# Fitting a minibinder to a VRR-NUC domain-containing protein

The binder covers a mostly helical surface of its target, a VRR-NUC domain-containing protein from Armatimonas sp. One target helix offers a greasy strip of alanine, valine, tryptophan and leucine, bordered by polar and charged residues. A second helix extends the patch with another tryptophan, an isoleucine and a valine.

Target sequence: MPGKRRDGQLCLRGMASIRPRKPRAEVEAQEQRAFFVWLRLHARQFPELRWVHAIPNGLWLGPKRGADAVELGLTAGVWDVFVPVPSSGCHGLYIELKAGRNRLTNEQVAFRTALEPLGFRFVVCRSWIEAVETVCKYLGLEKLGGQ

Starting binder, 68 residues: MIYFTDEEIEEFFESVKEDFAATHGDEGMDYDEALEQFRKLMKRLENGDGEALNDLMTLFEKWLKERQ

The binder initially touches this surface mainly through its N-terminal loop and third helix. Each round makes one or more swaps in the working design, the best binder so far. Nothing here is measured: the structures and the effects on binding are computed, and are best read as plausible estimates.

## Round 1

Leu53→Pro + Leu64→Met gives a large predicted loss. Both leucines sit in the binder's third helix, Leu53 against target Gln30, Glu31 and Ala34, and Leu64 against target Val37, Arg40 and Leu41. The variant cannot be placed reliably. Proline may disrupt the helix, though either swap could be responsible.

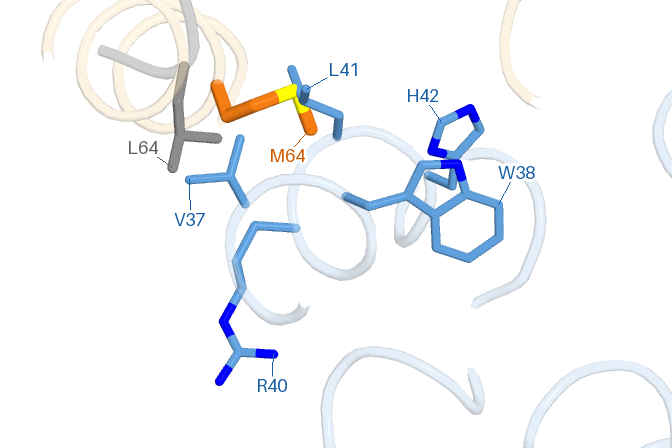
Leu64→Met overlaid on the earlier pose, with the old side chain gray, the new one orange, and target residues including Val37, Arg40 and Leu41 blue. Here and below, any dashes link polar atoms that lie close in one sampled model; some don't hold up in repeat predictions, and the text doesn't count them.

## Round 2

With Glu51→Leu, the modelled interface deteriorates sharply. Binder Glu51, in the third helix, has no lasting partner on the target, yet the variant finds no convincing position. The contacts do not explain this loss.

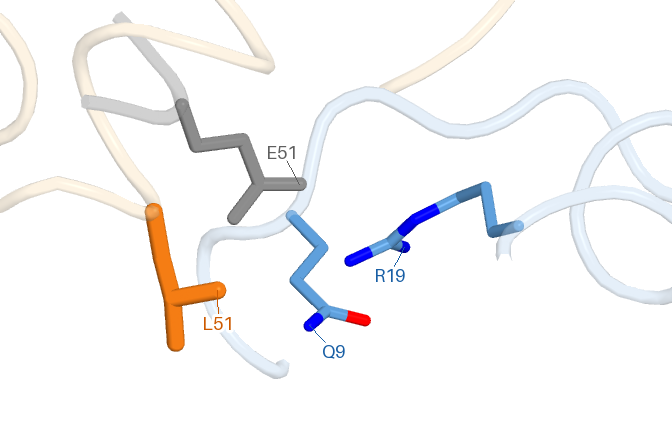
Glu51→Leu, with target Gln9 and Arg19.

## Round 3

Glu8→Ser + Leu64→Trp comes out behind in the prediction. Glu8, in the binder's first helix, touches and hydrogen-bonds to target His42. Serine may be too short to do likewise, or tryptophan too bulky for the leucine's place, but the variant's uncertain placement leaves both ideas open.

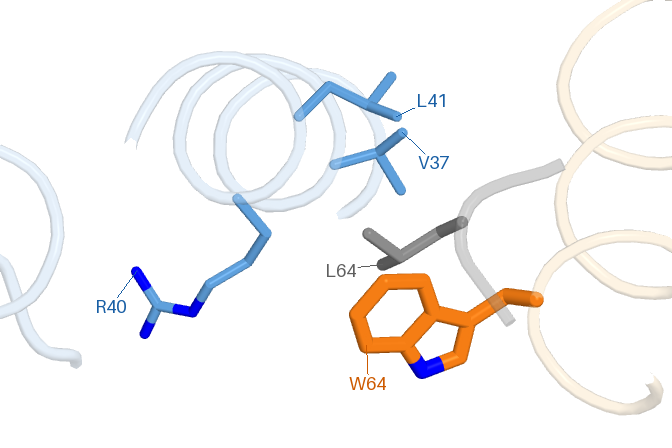
Leu64→Trp overlaid on the earlier pose, with target Val37, Arg40 and Leu41.

## Round 4

Tyr3→Met + Leu64→Arg makes the modelled interaction much weaker. Binder Tyr3 lies against target Trp128, Ile129, Val132 and Glu133, and hydrogen-bonds to that glutamate. Methionine lacks both ring and hydroxyl, while arginine brings charge near target Arg40. Either could explain why no dependable complex emerges.

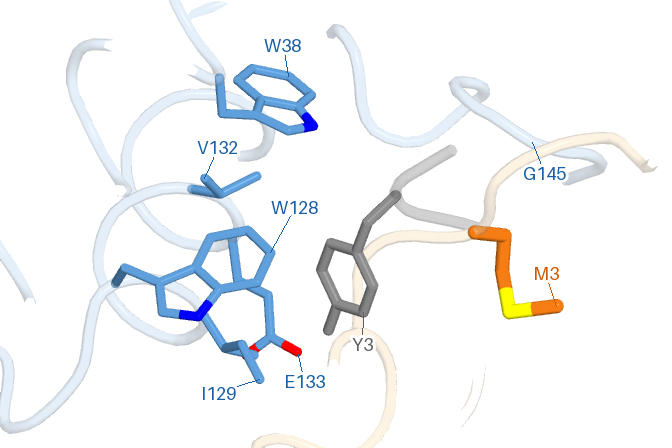
Tyr3→Met overlaid on the earlier pose, with target Trp38, Trp128, Ile129, Val132 and Glu133.

## Round 5

Leu45→Ile + Glu61→Trp falls far behind in the prediction. Leu45, in the binder's second helix, rests on target Trp128, while binder Glu61 only grazes target Arg33. The new contacts are uncertain. Isoleucine branches closer to the backbone and tryptophan adds considerable bulk, so either might fit poorly.

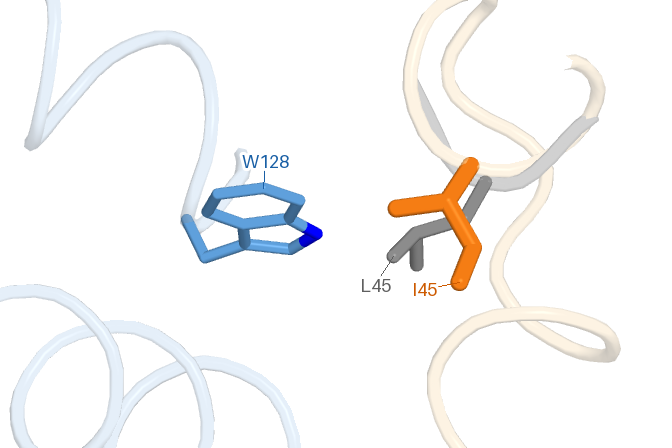
Leu45→Ile overlaid on the earlier pose, with target Trp128.

## Round 6

A large predicted loss follows Phe20→Tyr + Trp63→Phe. Binder Trp63 meets target Leu41, whereas binder Phe20 makes no consistent contact with the target. Both positions stay aromatic, yet the variant has no clear docking position, perhaps because the binder's own packing suffers. The start remains the working design.

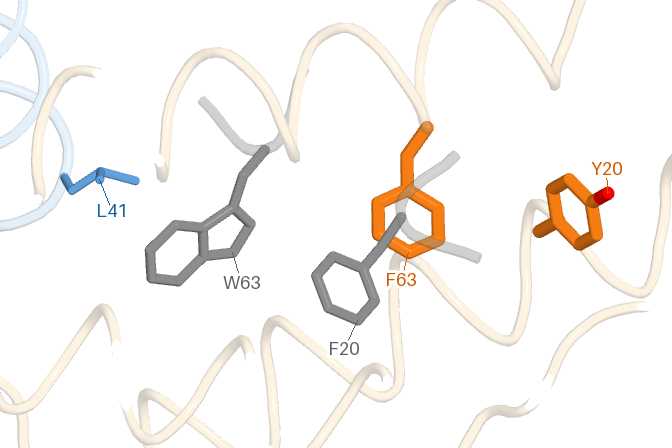
Trp63→Phe and Phe20→Tyr overlaid on the earlier pose, with target Leu41.

## Round 7

With Asp26→Gly + Asn54→Asp, the modelled interface improves greatly. In the binder's third helix, Asn54 hydrogen-bonds to target Lys22; aspartate keeps a similar shape but adds a negative charge, forming a salt bridge. Binder position 26 has no regular target partner before or after, although glycine may ease the bend of its loop. The salt bridge is the more visible explanation, but this round cannot separate the swaps. Both enter the working design.

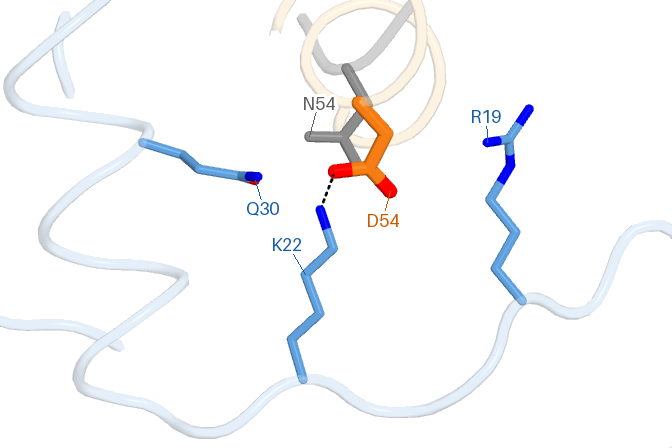
Asn54→Asp, with target Arg19, Lys22 and Gln30.

## Round 8

Phe4→Asp + Leu45→Ile leaves the modelled interaction far weaker. In the working design, Phe4 nestles among target Trp38, Leu41, His42 and Trp128, sharing the last with binder Leu45. The variant's placement is unresolved. A carboxylate probably suits this largely nonpolar site badly, but Leu45→Ile also features in round 5's loss and may contribute.

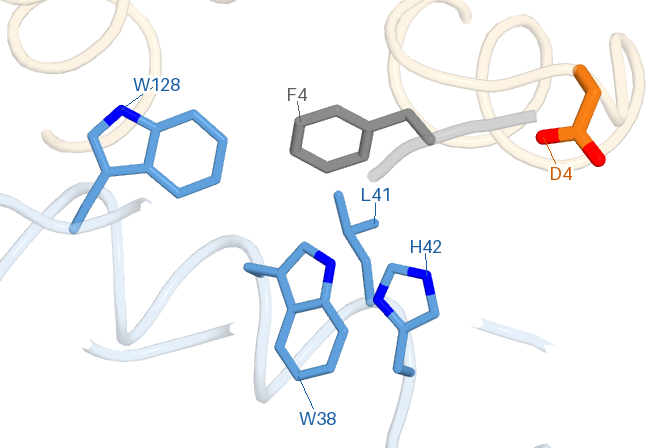
Phe4→Asp overlaid on the earlier pose, with target Trp38, Leu41, His42 and Trp128.

## Round 9

Met57→His + Leu64→Lys brings a steep predicted loss. Binder Met57 lies along target Gln30 and Arg33, and binder Leu64 now meets target Arg33, Phe36 and Val37. No trustworthy arrangement emerges for the variant. The polar replacements plausibly spoil the helix's nonpolar face, and lysine could also be repelled by target Arg33.

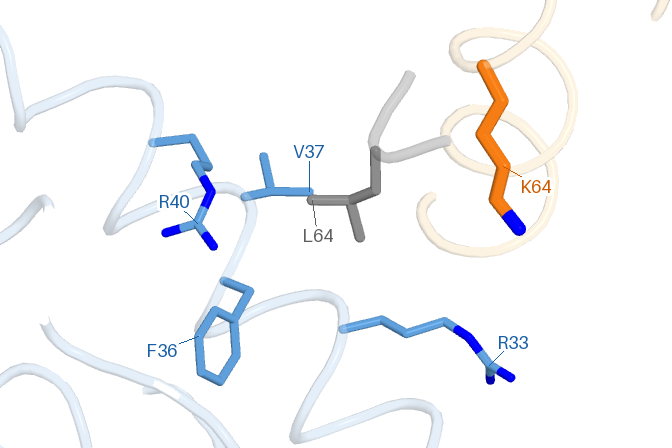
Leu64→Lys overlaid on the earlier pose, with target Arg33, Phe36, Val37 and Arg40.

## Round 10

Asp54→Ala comes out far behind in the prediction. The salt bridge to target Lys22 disappears, and alanine merely brushes target Gln30. A backbone hydrogen bond between binder Tyr3 and target His42 also goes. This lone swap supports a substantial role for the aspartate, which stays in the working design.

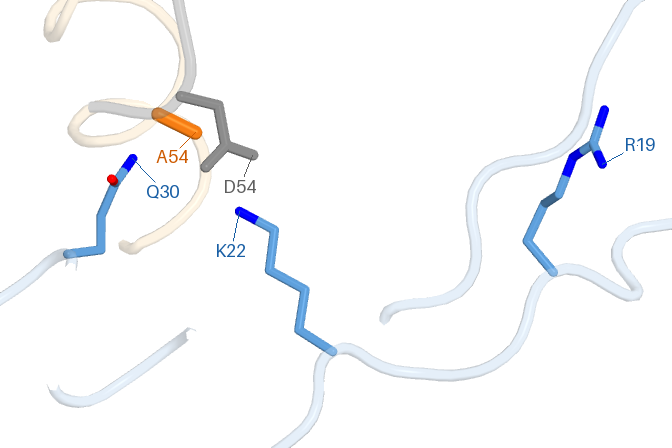
Asp54→Ala, with target Arg19, Lys22 and Gln30.

## Round 11

Arg67→Asn yields a predicted gain and joins the working design. Arg67, in the binder's C-terminal loop, has no persistent target contact by this stage, and asparagine only skims target Arg40. Removing a positive charge near that arginine may relieve repulsion, though the contacts alone explain little. Binder Tyr3 loses its backbone hydrogen bond to target His42 here too, so that bond is unlikely to account for round 10 by itself.

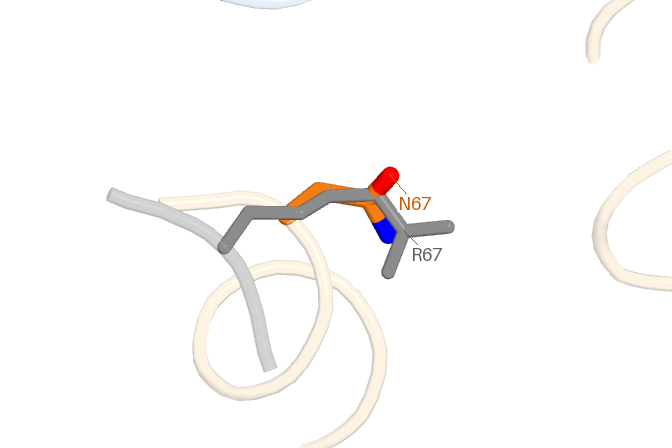
Arg67→Asn, with no target residue near enough to be drawn.

## Round 12

After Tyr3→Val + Glu11→Asp, the modelled interface deteriorates badly. Valine keeps the backbone hydrogen bond to target Trp38 and still touches target Trp128, but gives up target Ile129, Val132 and Glu133. In the binder's first helix, Glu11's salt bridge to target Arg44 vanishes, and the binder shifts position. Both replacements appear too short, though their shares of the loss are unknown.

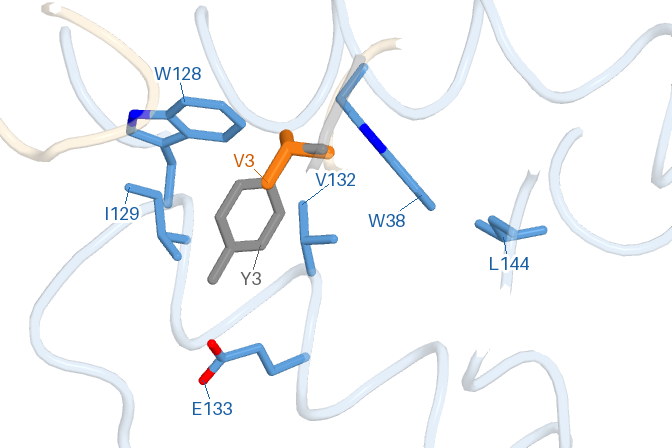
Tyr3→Val, with target Trp38, Trp128, Ile129, Val132 and Glu133.

## Round 13

Glu8→Ala + Leu53→Ala weakens the modelled interaction greatly. Binder Ala8 touches target Leu41 and His42 but lacks the glutamate's hydrogen bond to the histidine. Binder Ala53 no longer reaches target Gln30 and Glu31. Elsewhere, binder Thr5 gains a backbone hydrogen bond to target His42 and binder Glu11 meets target Leu41, apparently too little to compensate.

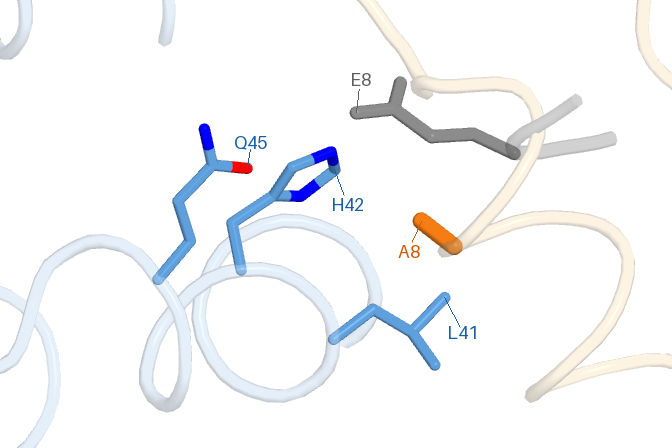
Glu8→Ala, with target Leu41, His42 and Gln45.

## Round 14

Glu61→Tyr produces a large predicted loss. Binder Glu61 now lies against target Arg33 and forms a salt bridge with it. Tyrosine touches target Arg33 and Val37 but offers no charge. The binder moves, its third helix gaining contact with target Gln30 and Ala34, while its Phe4 leaves target Leu41 and its Phe12 leaves target Val37 and Leu41. The charge pair and the original packing seem worth more than what replaces them.

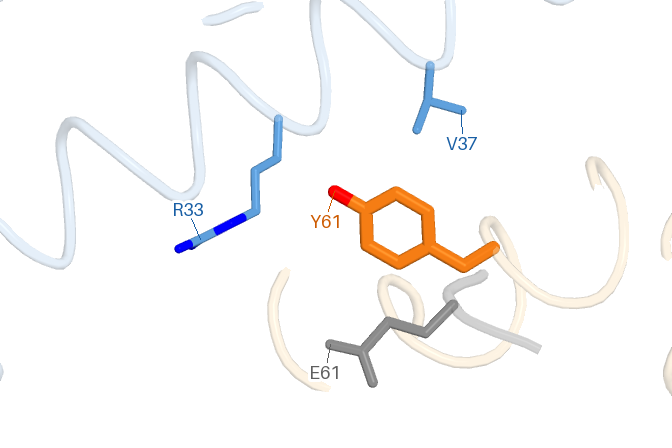
Glu61→Tyr, with the old binder overlaid on the new pose beside target Arg33 and Val37.

## Round 15

The prediction puts Glu46→Thr + Phe60→Tyr far behind. Binder Glu46 makes only glancing contact with target Trp128 and Ile129, while binder Phe60 covers target Ala34 and Val37. The variant cannot be positioned with confidence. A hydroxyl may be unwelcome on that nonpolar spot, or threonine may unsettle the binder's second helix.

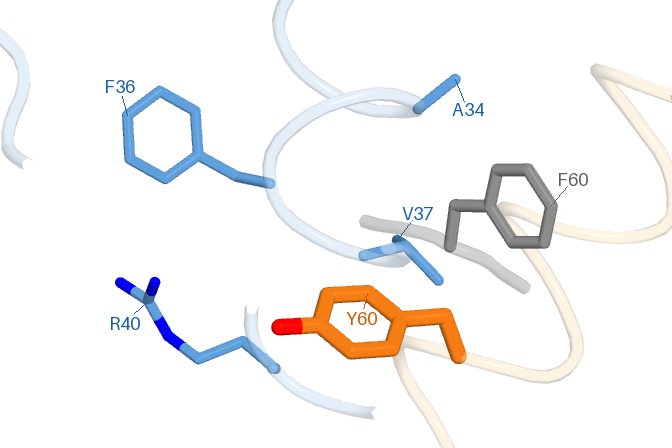
Phe60→Tyr, with target Ala34, Phe36, Val37 and Arg40.

## Round 16

With Tyr3→Glu + Ala52→Met, the modelled interaction gets much weaker. Glutamate replaces the ring lying on target Trp128, Ile129 and Val132 and brings a like charge toward target Glu133. Binder Ala52 has no stable target contact, but methionine could crowd the binder's own helices. Without a credible complex, both explanations remain tentative.

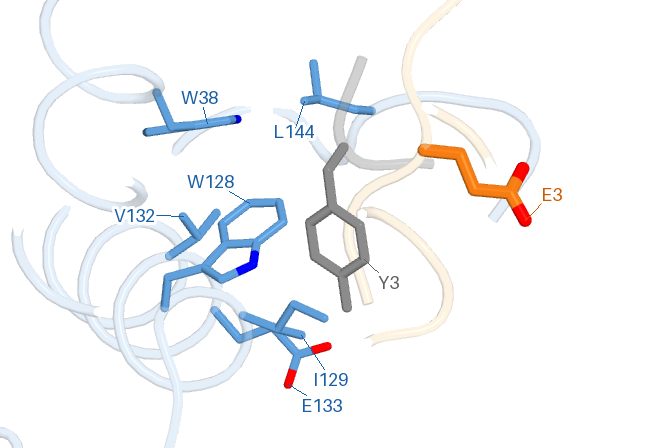
Tyr3→Glu overlaid on the earlier pose, with target Trp38, Trp128, Ile129, Val132 and Glu133.

## What this target wants from a binder

The best design overall is the working design from round 11. It carries Asp26→Gly + Asn54→Asp + Arg67→Asn and comes out far ahead of the start in the prediction, with a confidently modelled interface.

Final sequence: MIYFTDEEIEEFFESVKEDFAATHGGEGMDYDEALEQFRKLMKRLENGDGEALDDLMTLFEKWLKENQ

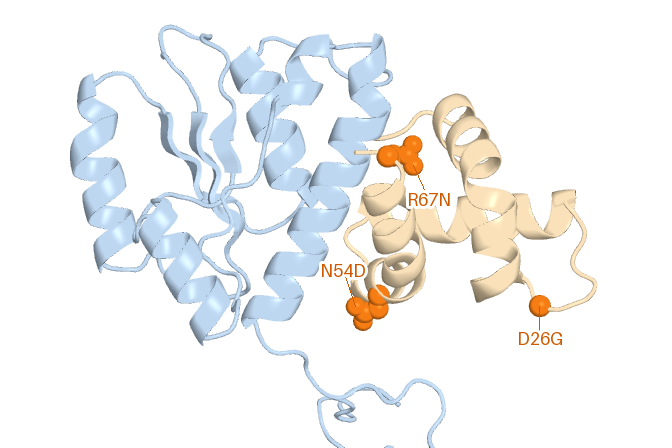
The whole final complex, with the target pale blue, the binder pale orange and the side chains that differ from the start as orange spheres.

The predictions favor a nonpolar center. Binder Tyr3 and Phe4 supply aromatic rings around target Trp38 and Trp128, supported by binder Leu45. Binder Phe12, Leu53, Met57, Phe60, Trp63 and Leu64 cover the target helix from Gln30 to Leu41. Support for these choices comes from contacts and paired swaps, so their individual importance is uncertain.

Around that center, the predictions favor acidic side chains that reach their partners. Single swaps make the clearest case for binder Asp54 facing target Lys22 and binder Glu61 facing target Arg33. Binder Glu11 and Glu8 continue the pattern with target Arg44 and His42, respectively. At binder position 67, neutral asparagine is preferred to arginine.

The predictions argue against removing those acids, shortening the packing side chains, putting charge on the nonpolar face or placing proline in the third helix. Even a position without a target partner, such as binder Glu51, cannot be assumed free to change.